# A helical minibinder against a *Sunxiuqinia* HEAT repeat protein

Target, a HEAT repeat domain-containing protein from *Sunxiuqinia* (possibly a single domain of it): MTTENSKKISIRTVERLNSADTSLAVQAITDLKETGNVNYIPVLVELLHTSSDQEVKSQVRVLLAEIKQTDAIPLLIQAIENKKYAGELQPLVSACWENGLDYSMHLSLFIDLVIEQELLVAFEAYTVITNMSGKISKEIVEKESRKLKEAMLKSDDQKKELMHDLLHFLPEFERGIEPQAY

Starting binder, 67 residues: MEDKRLKRFRKALRLIRDYLSPAEGDDILERYVRRFLKEADESDSEVVEEIKKIYDEFREERRRENQ

Computed backbone of the complex, before any changes:
């Protein structure tokens, strides 16, 4: 892997992030916000998973929610797909819609989360989907719609309502052919 | 015609009220409000005021239901 060698992570910064001293870890997180180096995302996700310090976890969530670099998208997606972080899905998925990046290339993942996860995480994923702005092909919209219809037959009332709303939302991606500039 | 952002915001609030526990709902509600106000504040003060009005009405309704 030879791409992206221009922004390496610092061992000293990783050690500060992992410090048992809350102030030291929080300062390291604050410093990372200033630099914007997305290569620290895997370290931050691991910290969210391993830390018992609620202030540290809160600051990681804030940092992830404020990321503006599109290069963060594949890193956040990889974290969400990694079963090691199943317990961190709520903050990870929340960060995706909070940071405002466009995850439309990953519609299938978020549809799967709506179907498979408990209501809170499903609601976070629903929020990501309804904030997508990218183009999504008719074929993908039809595939995900069929997936939702099938899942709704087996779902409880709470998630069925959420999936029903989402099913009626999906056709709006097909109408994204022309920008609405009125 | 009602702004699409306002429609999404109202729908989100209804789902939070109807389907999430109070603890879970309050956490995500705060994050929703922060995000929607930030988006609107950059583009349209009328939308910002309407979001604040909807949010205030929602909180008052929730407070009364808990009494």
């Amino acid at each position: 892997m030879t791409t992206e060698n221009s922004k390496k992570i610092s061992i000293r910064t990783v050690e500060r992030l992992n410090s048992a001293d809350t102030s030291l870890a929080v300062q390291a997180i604050t410093d990372l916000k200033e630099t914007g180096n997305v290569n620290y995302i895997p370290v931050l996700v691991e910290l969210l998973h391993t830390s018992s310090d609620q202030e540290v976890k809160s600051q990681v969530r804030v940092l992830l929610a404020e990321i503006k670099q599109t290069d963060a998208i594949p890193l956040l997606i990889q974290a969400i797909e990694n079963k090691k972080y199943a317990g961190e899905l709520q903050p990870l998925v929340s960060a995706c819609w909070e940071n405002g990046l466009d995850y439309s290339m990953h519609l299938s993942l978020f549809i799967d989360l709506v179907i498979e996860q408990e209501l809170l995480v499903a609601f976070e994923a629903y929020t990501v989907i309804t904030n997508m702005s990218g183009k999504i092909s008719k074929e993908i919209v039809e595939k995900e719609s069929r997936k939702l219809k099938e899942a709704m037959l087996k779902s409880d009332d709470q998630k069925k309502e959420l999936m029903h709303d989402l099913l009626h939302f999906l056709p709006e991606f097909e109408r994204g052919i022309e920008p609405q500039a009125y | 015609m009602e702004d699409k952002r306002l429609k999404r915001f109202r729908k989100a609030l209804r789902l939070i009220r109807d389907y999430l526990s109070p603890a879970e709902g309050d956490d995500i509600l705060e994050r929703y409000v922060r995000r929607f106000l930030k988006e609107a504040d950059e583009s349209d003060s009328e939308v910002v005021e309407e979001i604040k009005k909807i949010y205030d009405e929602f909180r008052e309704e929730r407070r009364r239901e808990n009494q």

The site lay mostly on target helices. Leu119, Leu120 and Phe123 formed a nonpolar patch, flanked by Trp97 and Glu98 on one side and Gln158, Glu161 and Asp165 on the other. The binder covered it with its first two helices and their connecting loop.

All structures and binding effects here are computed estimates that experiments would have to confirm. Each variant was compared with the baseline, the best design up to that point.

## Charged side chains and the connecting loop

The first variant changed binder Arg31 to Ala. This helix 2 arginine had rested on target Trp97 and formed a salt bridge with Glu98, despite lying near the like-charged Arg61. Predicted affinity fell. The variant had no reliable pose, but alanine presumably lacked the reach and charge to replace those interactions.

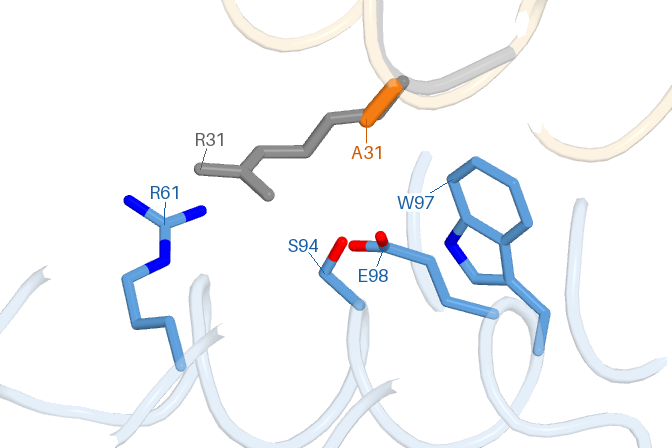
Arg31 to Ala near target Arg61, Ser94, Trp97 and Glu98, with the old side chain gray, the new one orange and target residues blue. In every panel, a dashed line is a polar contact in that particular model; only those that persist from model to model count as bonds in the text.

Next came Arg8 to Met together with Leu20 to His. Arg8, on helix 1, had grazed target Thr130 and Asn131, while Leu20, in the loop, had lain against Leu119 and Leu120. The pair scored far below the baseline, and its placement was uncertain. A polar ring may have suited the target's leucines poorly, although neither swap was tested alone.

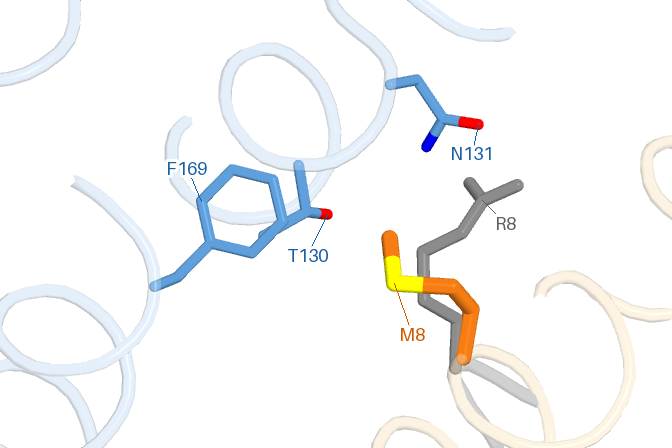
Arg8 to Met, overlaid on the earlier pose, near target Thr130, Asn131 and Phe169.

Glu39 to Lys reversed a charge on helix 2, where the glutamate had only brushed target Asn131. Predicted affinity increased, and Lys39 joined the baseline. The lysine met target Tyr182, as did binder Arg5 and Phe36, while binder Tyr32 lost its Phe123 contact and its hydrogen bond to Thr127. A positive charge may have suited this largely acidic surface better.

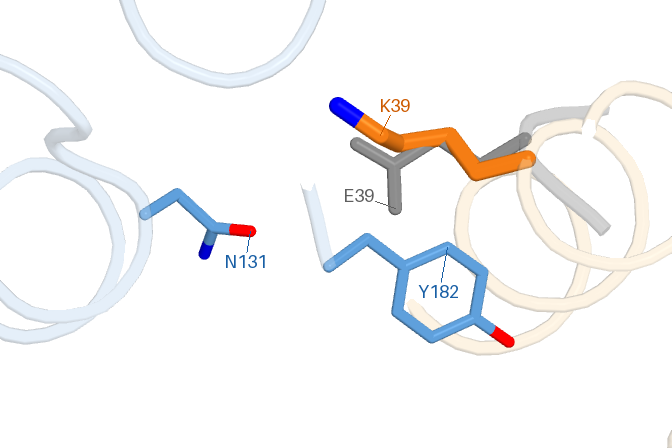
Glu39 to Lys with target Asn131 and Tyr182.

## Around the target's Phe123

Binder Leu15, on helix 1, had packed against target Phe123 and Tyr126. Swapping Leu15 to Met left predicted affinity essentially unchanged, so leucine stayed. Methionine held those contacts and reached Leu162, suggesting that another nonpolar chain could do the same job.

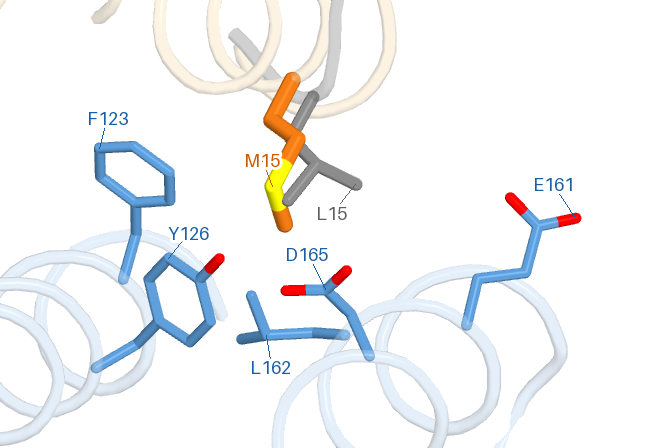
Leu15 to Met among target Phe123, Tyr126, Glu161, Leu162 and Asp165.

Another variant combined Leu15 to Ile with Ile28 to Met. Leu15 had touched the same aromatic rings, and Ile28, on helix 2, had touched target Trp97, Phe123 and Glu124. It scored level with the baseline and was not adopted. Ile15 traded Tyr126 for Leu162, Met28 kept its predecessor's partners, and binder Tyr19 lost touch with Glu161. These conservative swaps apparently preserved enough packing, though opposing effects could have cancelled.

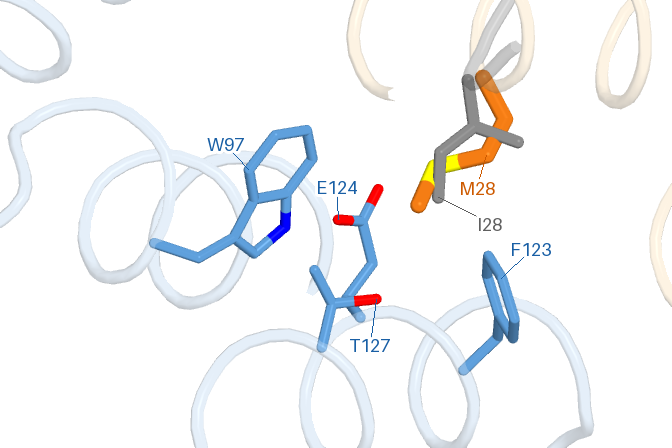
Ile28 to Met beside target Trp97, Phe123, Glu124 and Thr127.

## The polar rim

Glu24 to Met replaced a helix 2 residue that had leaned on target Leu120. The predicted effect was negative. Methionine only skimmed Leu120, although binder Ile28 now reached it. Position 24 may have been exposed enough to prefer a charged side chain, even beside a nonpolar partner.

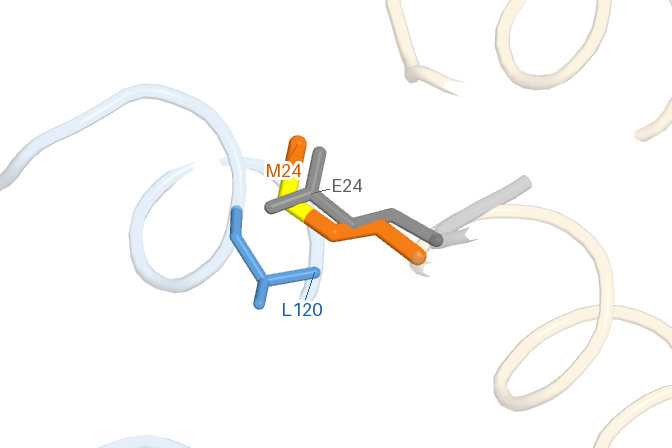
Glu24 to Met next to target Leu120.

On helix 1, Lys11 to Ile replaced a residue that had both packed against target Asp165 and formed a salt bridge with it. Predicted affinity held steady, and the baseline kept lysine. Isoleucine still touched Asp165, while binder Arg31 lost its Trp97 contact. The salt bridge seemed dispensable, perhaps because water competed for the charges.

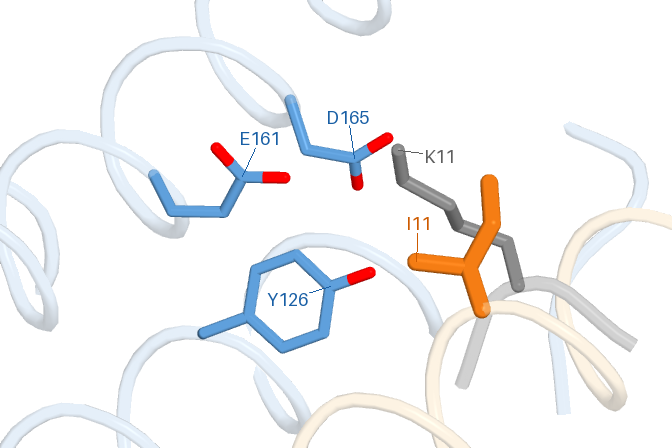
Lys11 to Ile near target Tyr126, Glu161 and Asp165.

Arg31 to Val came next. In this baseline, the arginine had lain on target Trp97, hydrogen-bonded to Ser94 and formed salt bridges with Glu98 and Glu124. Predicted affinity decreased sharply, and no trustworthy pose emerged. As with alanine, a short, uncharged side chain probably could not span these partners.

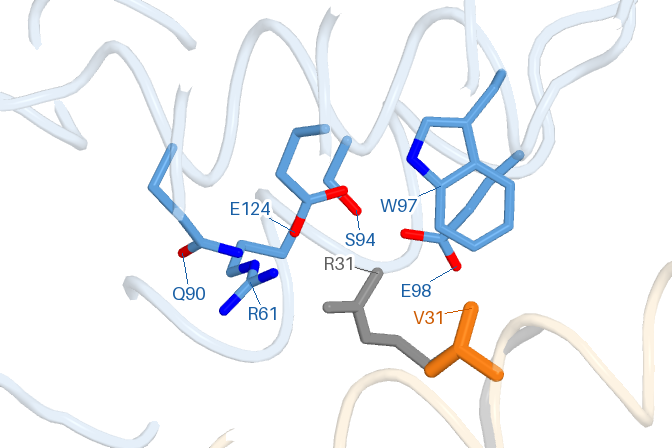
Arg31 to Val, overlaid on the earlier pose, near target Arg61, Ser94, Trp97, Glu98 and Glu124.

## The turn between the helices

Tyr19 to Leu altered the end of helix 1, where the ring had contacted target Gln158 and Glu161. This variant scored above the baseline and replaced it. Leucine kept those neighbors, added Leu119 and Leu162, and made a backbone hydrogen bond to Gln158. The smaller aliphatic chain probably settled more easily against the target's leucines, even though binder Asp18 now lay near the like-charged Glu161.

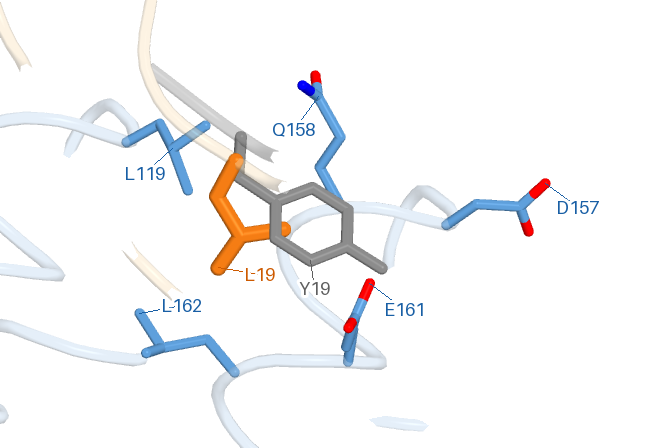
Tyr19 to Leu among target Leu119, Gln158, Glu161 and Leu162.

The following variant paired Ile16 to Ala with Leu19 to Ile. Binder Ile16 had touched target Phe123, and Leu19 had made the contacts just described. Predicted affinity rose, and both swaps were carried forward. Ala16 still met Phe123, and Ile19 added that ring to its partners. Farther away, binder Lys38 formed a salt bridge with target Glu66, while binder Lys39 approached the like-charged Lys68. Trimming position 16 may have made room for Ile19, but the swaps' contributions could not be separated.

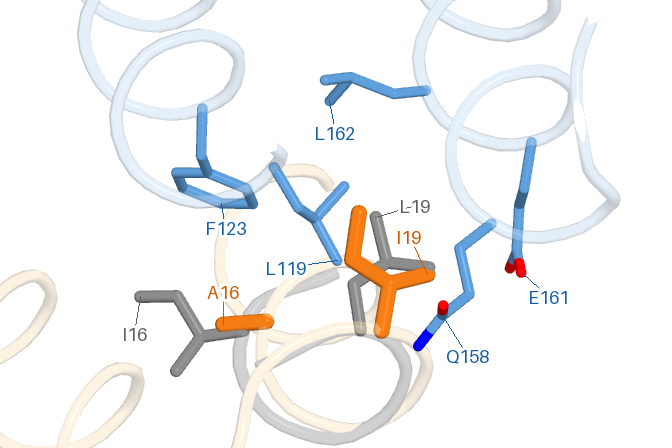
Leu19 to Ile and Ile16 to Ala with target Leu119, Phe123, Gln158, Glu161 and Leu162.

## Along helix 2

Glu24 to Ile revisited the residue resting on target Leu120. The predicted effect was strongly negative. Isoleucine found no stable partner, the binder shifted, and its Ile19 and Ile28 both lost Phe123. With the methionine result, this suggested that nonpolar chains were poor substitutes here, and branching near the backbone may also have disturbed the helix.

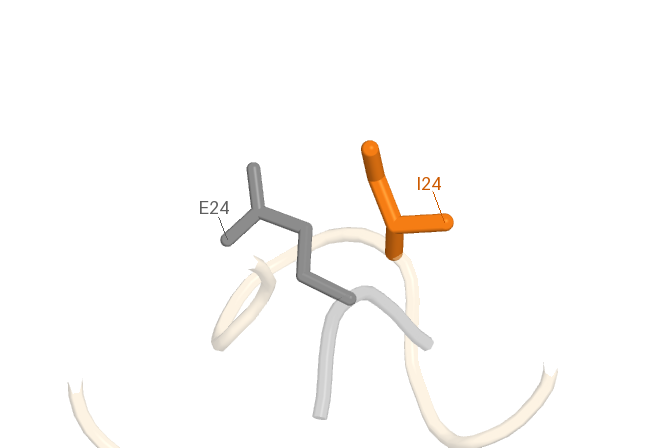
Glu24 to Ile, with the old binder overlaid on the new pose and no target residue close enough to draw.

Phe36 to Tyr added a hydroxyl to a ring that had no consistent target contact in this baseline. Predicted affinity increased, so Tyr36 was kept. It only grazed target Asn131. Elsewhere, binder Ala12 gained Tyr126, Leu20 gained Leu120 and Tyr32 regained Phe123, while Ile19 and Ile28 lost some packing. These mixed changes did not clearly explain the gain.

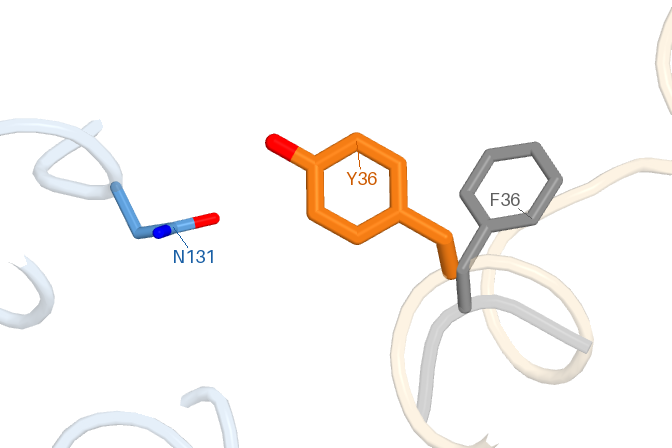
Phe36 to Tyr near target Asn131.

## The nonpolar patch and its aromatic neighbors

Leu20 to Phe enlarged the loop residue that had sat against target Leu119, Leu120 and Phe123. The variant scored below the baseline. Phenylalanine kept those partners, but the pose moved: binder Leu15 lost Phe123, and Ile19 lost its backbone hydrogen bond to Gln158. The ring was probably too bulky to fit without displacing its neighbors.

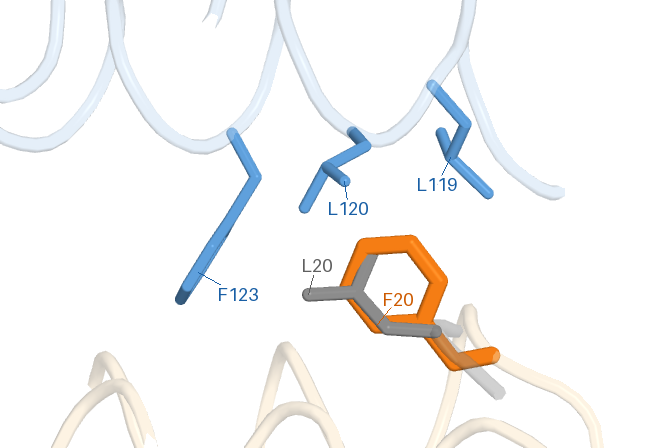
Leu20 to Phe against target Leu119, Leu120 and Phe123.

Leu20 to Gly removed the side chain from that same patch. Predicted affinity fell steeply. Glycine made no lasting contact, and the binder shifted, its Ile19 moving onto target Leu120 and Phe123 and away from Gln158. Lost packing and a more flexible loop were plausible causes. Together, the two variants suggested that size mattered in both directions.

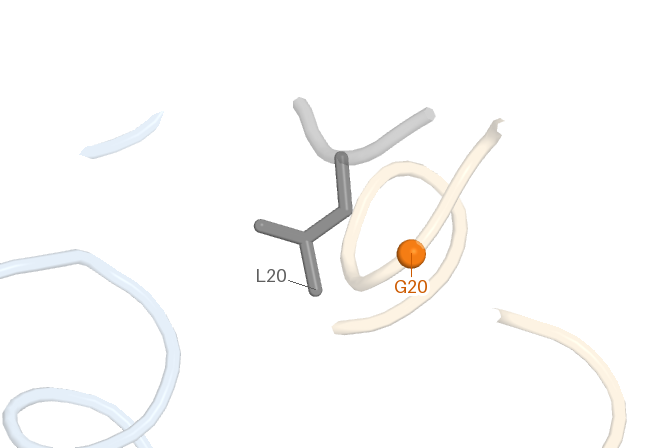
Leu20 to Gly, with the old binder overlaid on the new pose and no target residue within drawing range.

Leu15 to His changed a residue that by then had nestled among target Phe123, Tyr126, Glu161, Leu162 and Asp165. Predicted affinity decreased. Histidine kept most of these contacts and hydrogen-bonded to Asp165, but binder Ala12 lost Tyr126 and Ile19 lost its bond to Gln158. Since methionine had been tolerated, the likely cost was putting a rigid, polar ring into a mostly nonpolar space.

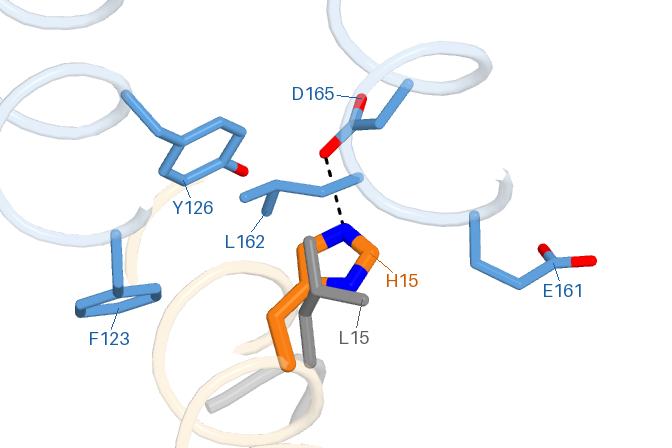
Leu15 to His among target Phe123, Tyr126, Glu161, Leu162 and Asp165.

Tyr32 to Leu replaced a helix 2 ring that had packed against target Trp97, Phe123 and Thr127 and hydrogen-bonded to Thr127. The predicted effect was negative. Leucine retained only Trp97, and binder Ala12 and Leu15 also lost packing. Tyrosine's length, flat face and hydroxyl probably let it bridge a gap that leucine could not.

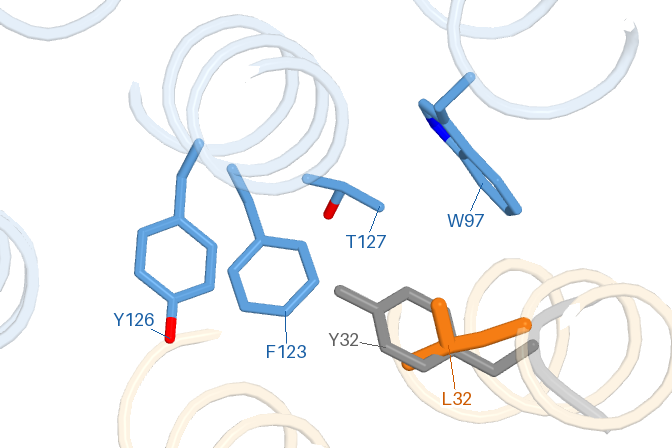
Tyr32 to Leu near target Trp97, Phe123, Tyr126 and Thr127.

## The interface as a whole

The best design carried Ile16 to Ala, Tyr19 to Ile, Phe36 to Tyr and Glu39 to Lys. It scored far above the start, with a confidently predicted interface.

Final sequence: MEDKRLKRFRKALRLARDILSPAEGDDILERYVRRYLKKADESDSEVVEEIKKIYDEFREERRRENQ

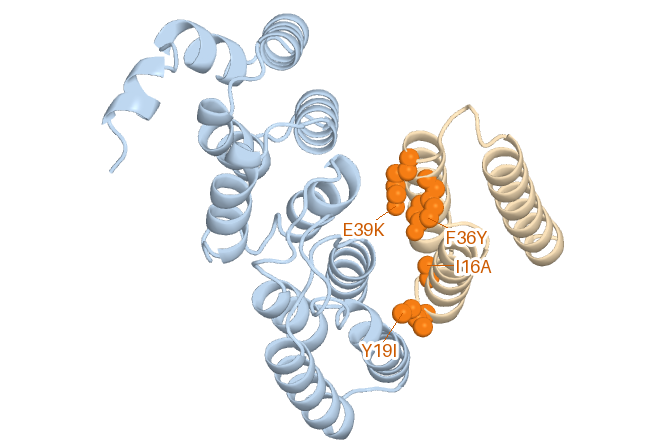
The whole final complex, with the target pale blue, the binder pale orange and side chains that differ from the start as orange spheres.

The predictions favored medium-sized nonpolar side chains at binder positions 15, 19 and 20, covering target Leu119, Leu120, Phe123, Tyr126 and Leu162. Ile19 worked alongside a small Ala16, and Ile28 added packing on Phe123. Toward target Trp97, they favored the long, positive Arg31, which reached Glu98 and Glu124, and the aromatic Tyr32, which bonded to Thr127. At the edges, Glu24, Tyr36 and Lys39 were preferred for less certain reasons, while the charge at position 11 was optional.

The swaps to avoid, on these predictions, were short uncharged chains at binder position 31, leucine at 32, histidine at 15, glycine or a bulky ring at 20, and nonpolar replacements for Glu24.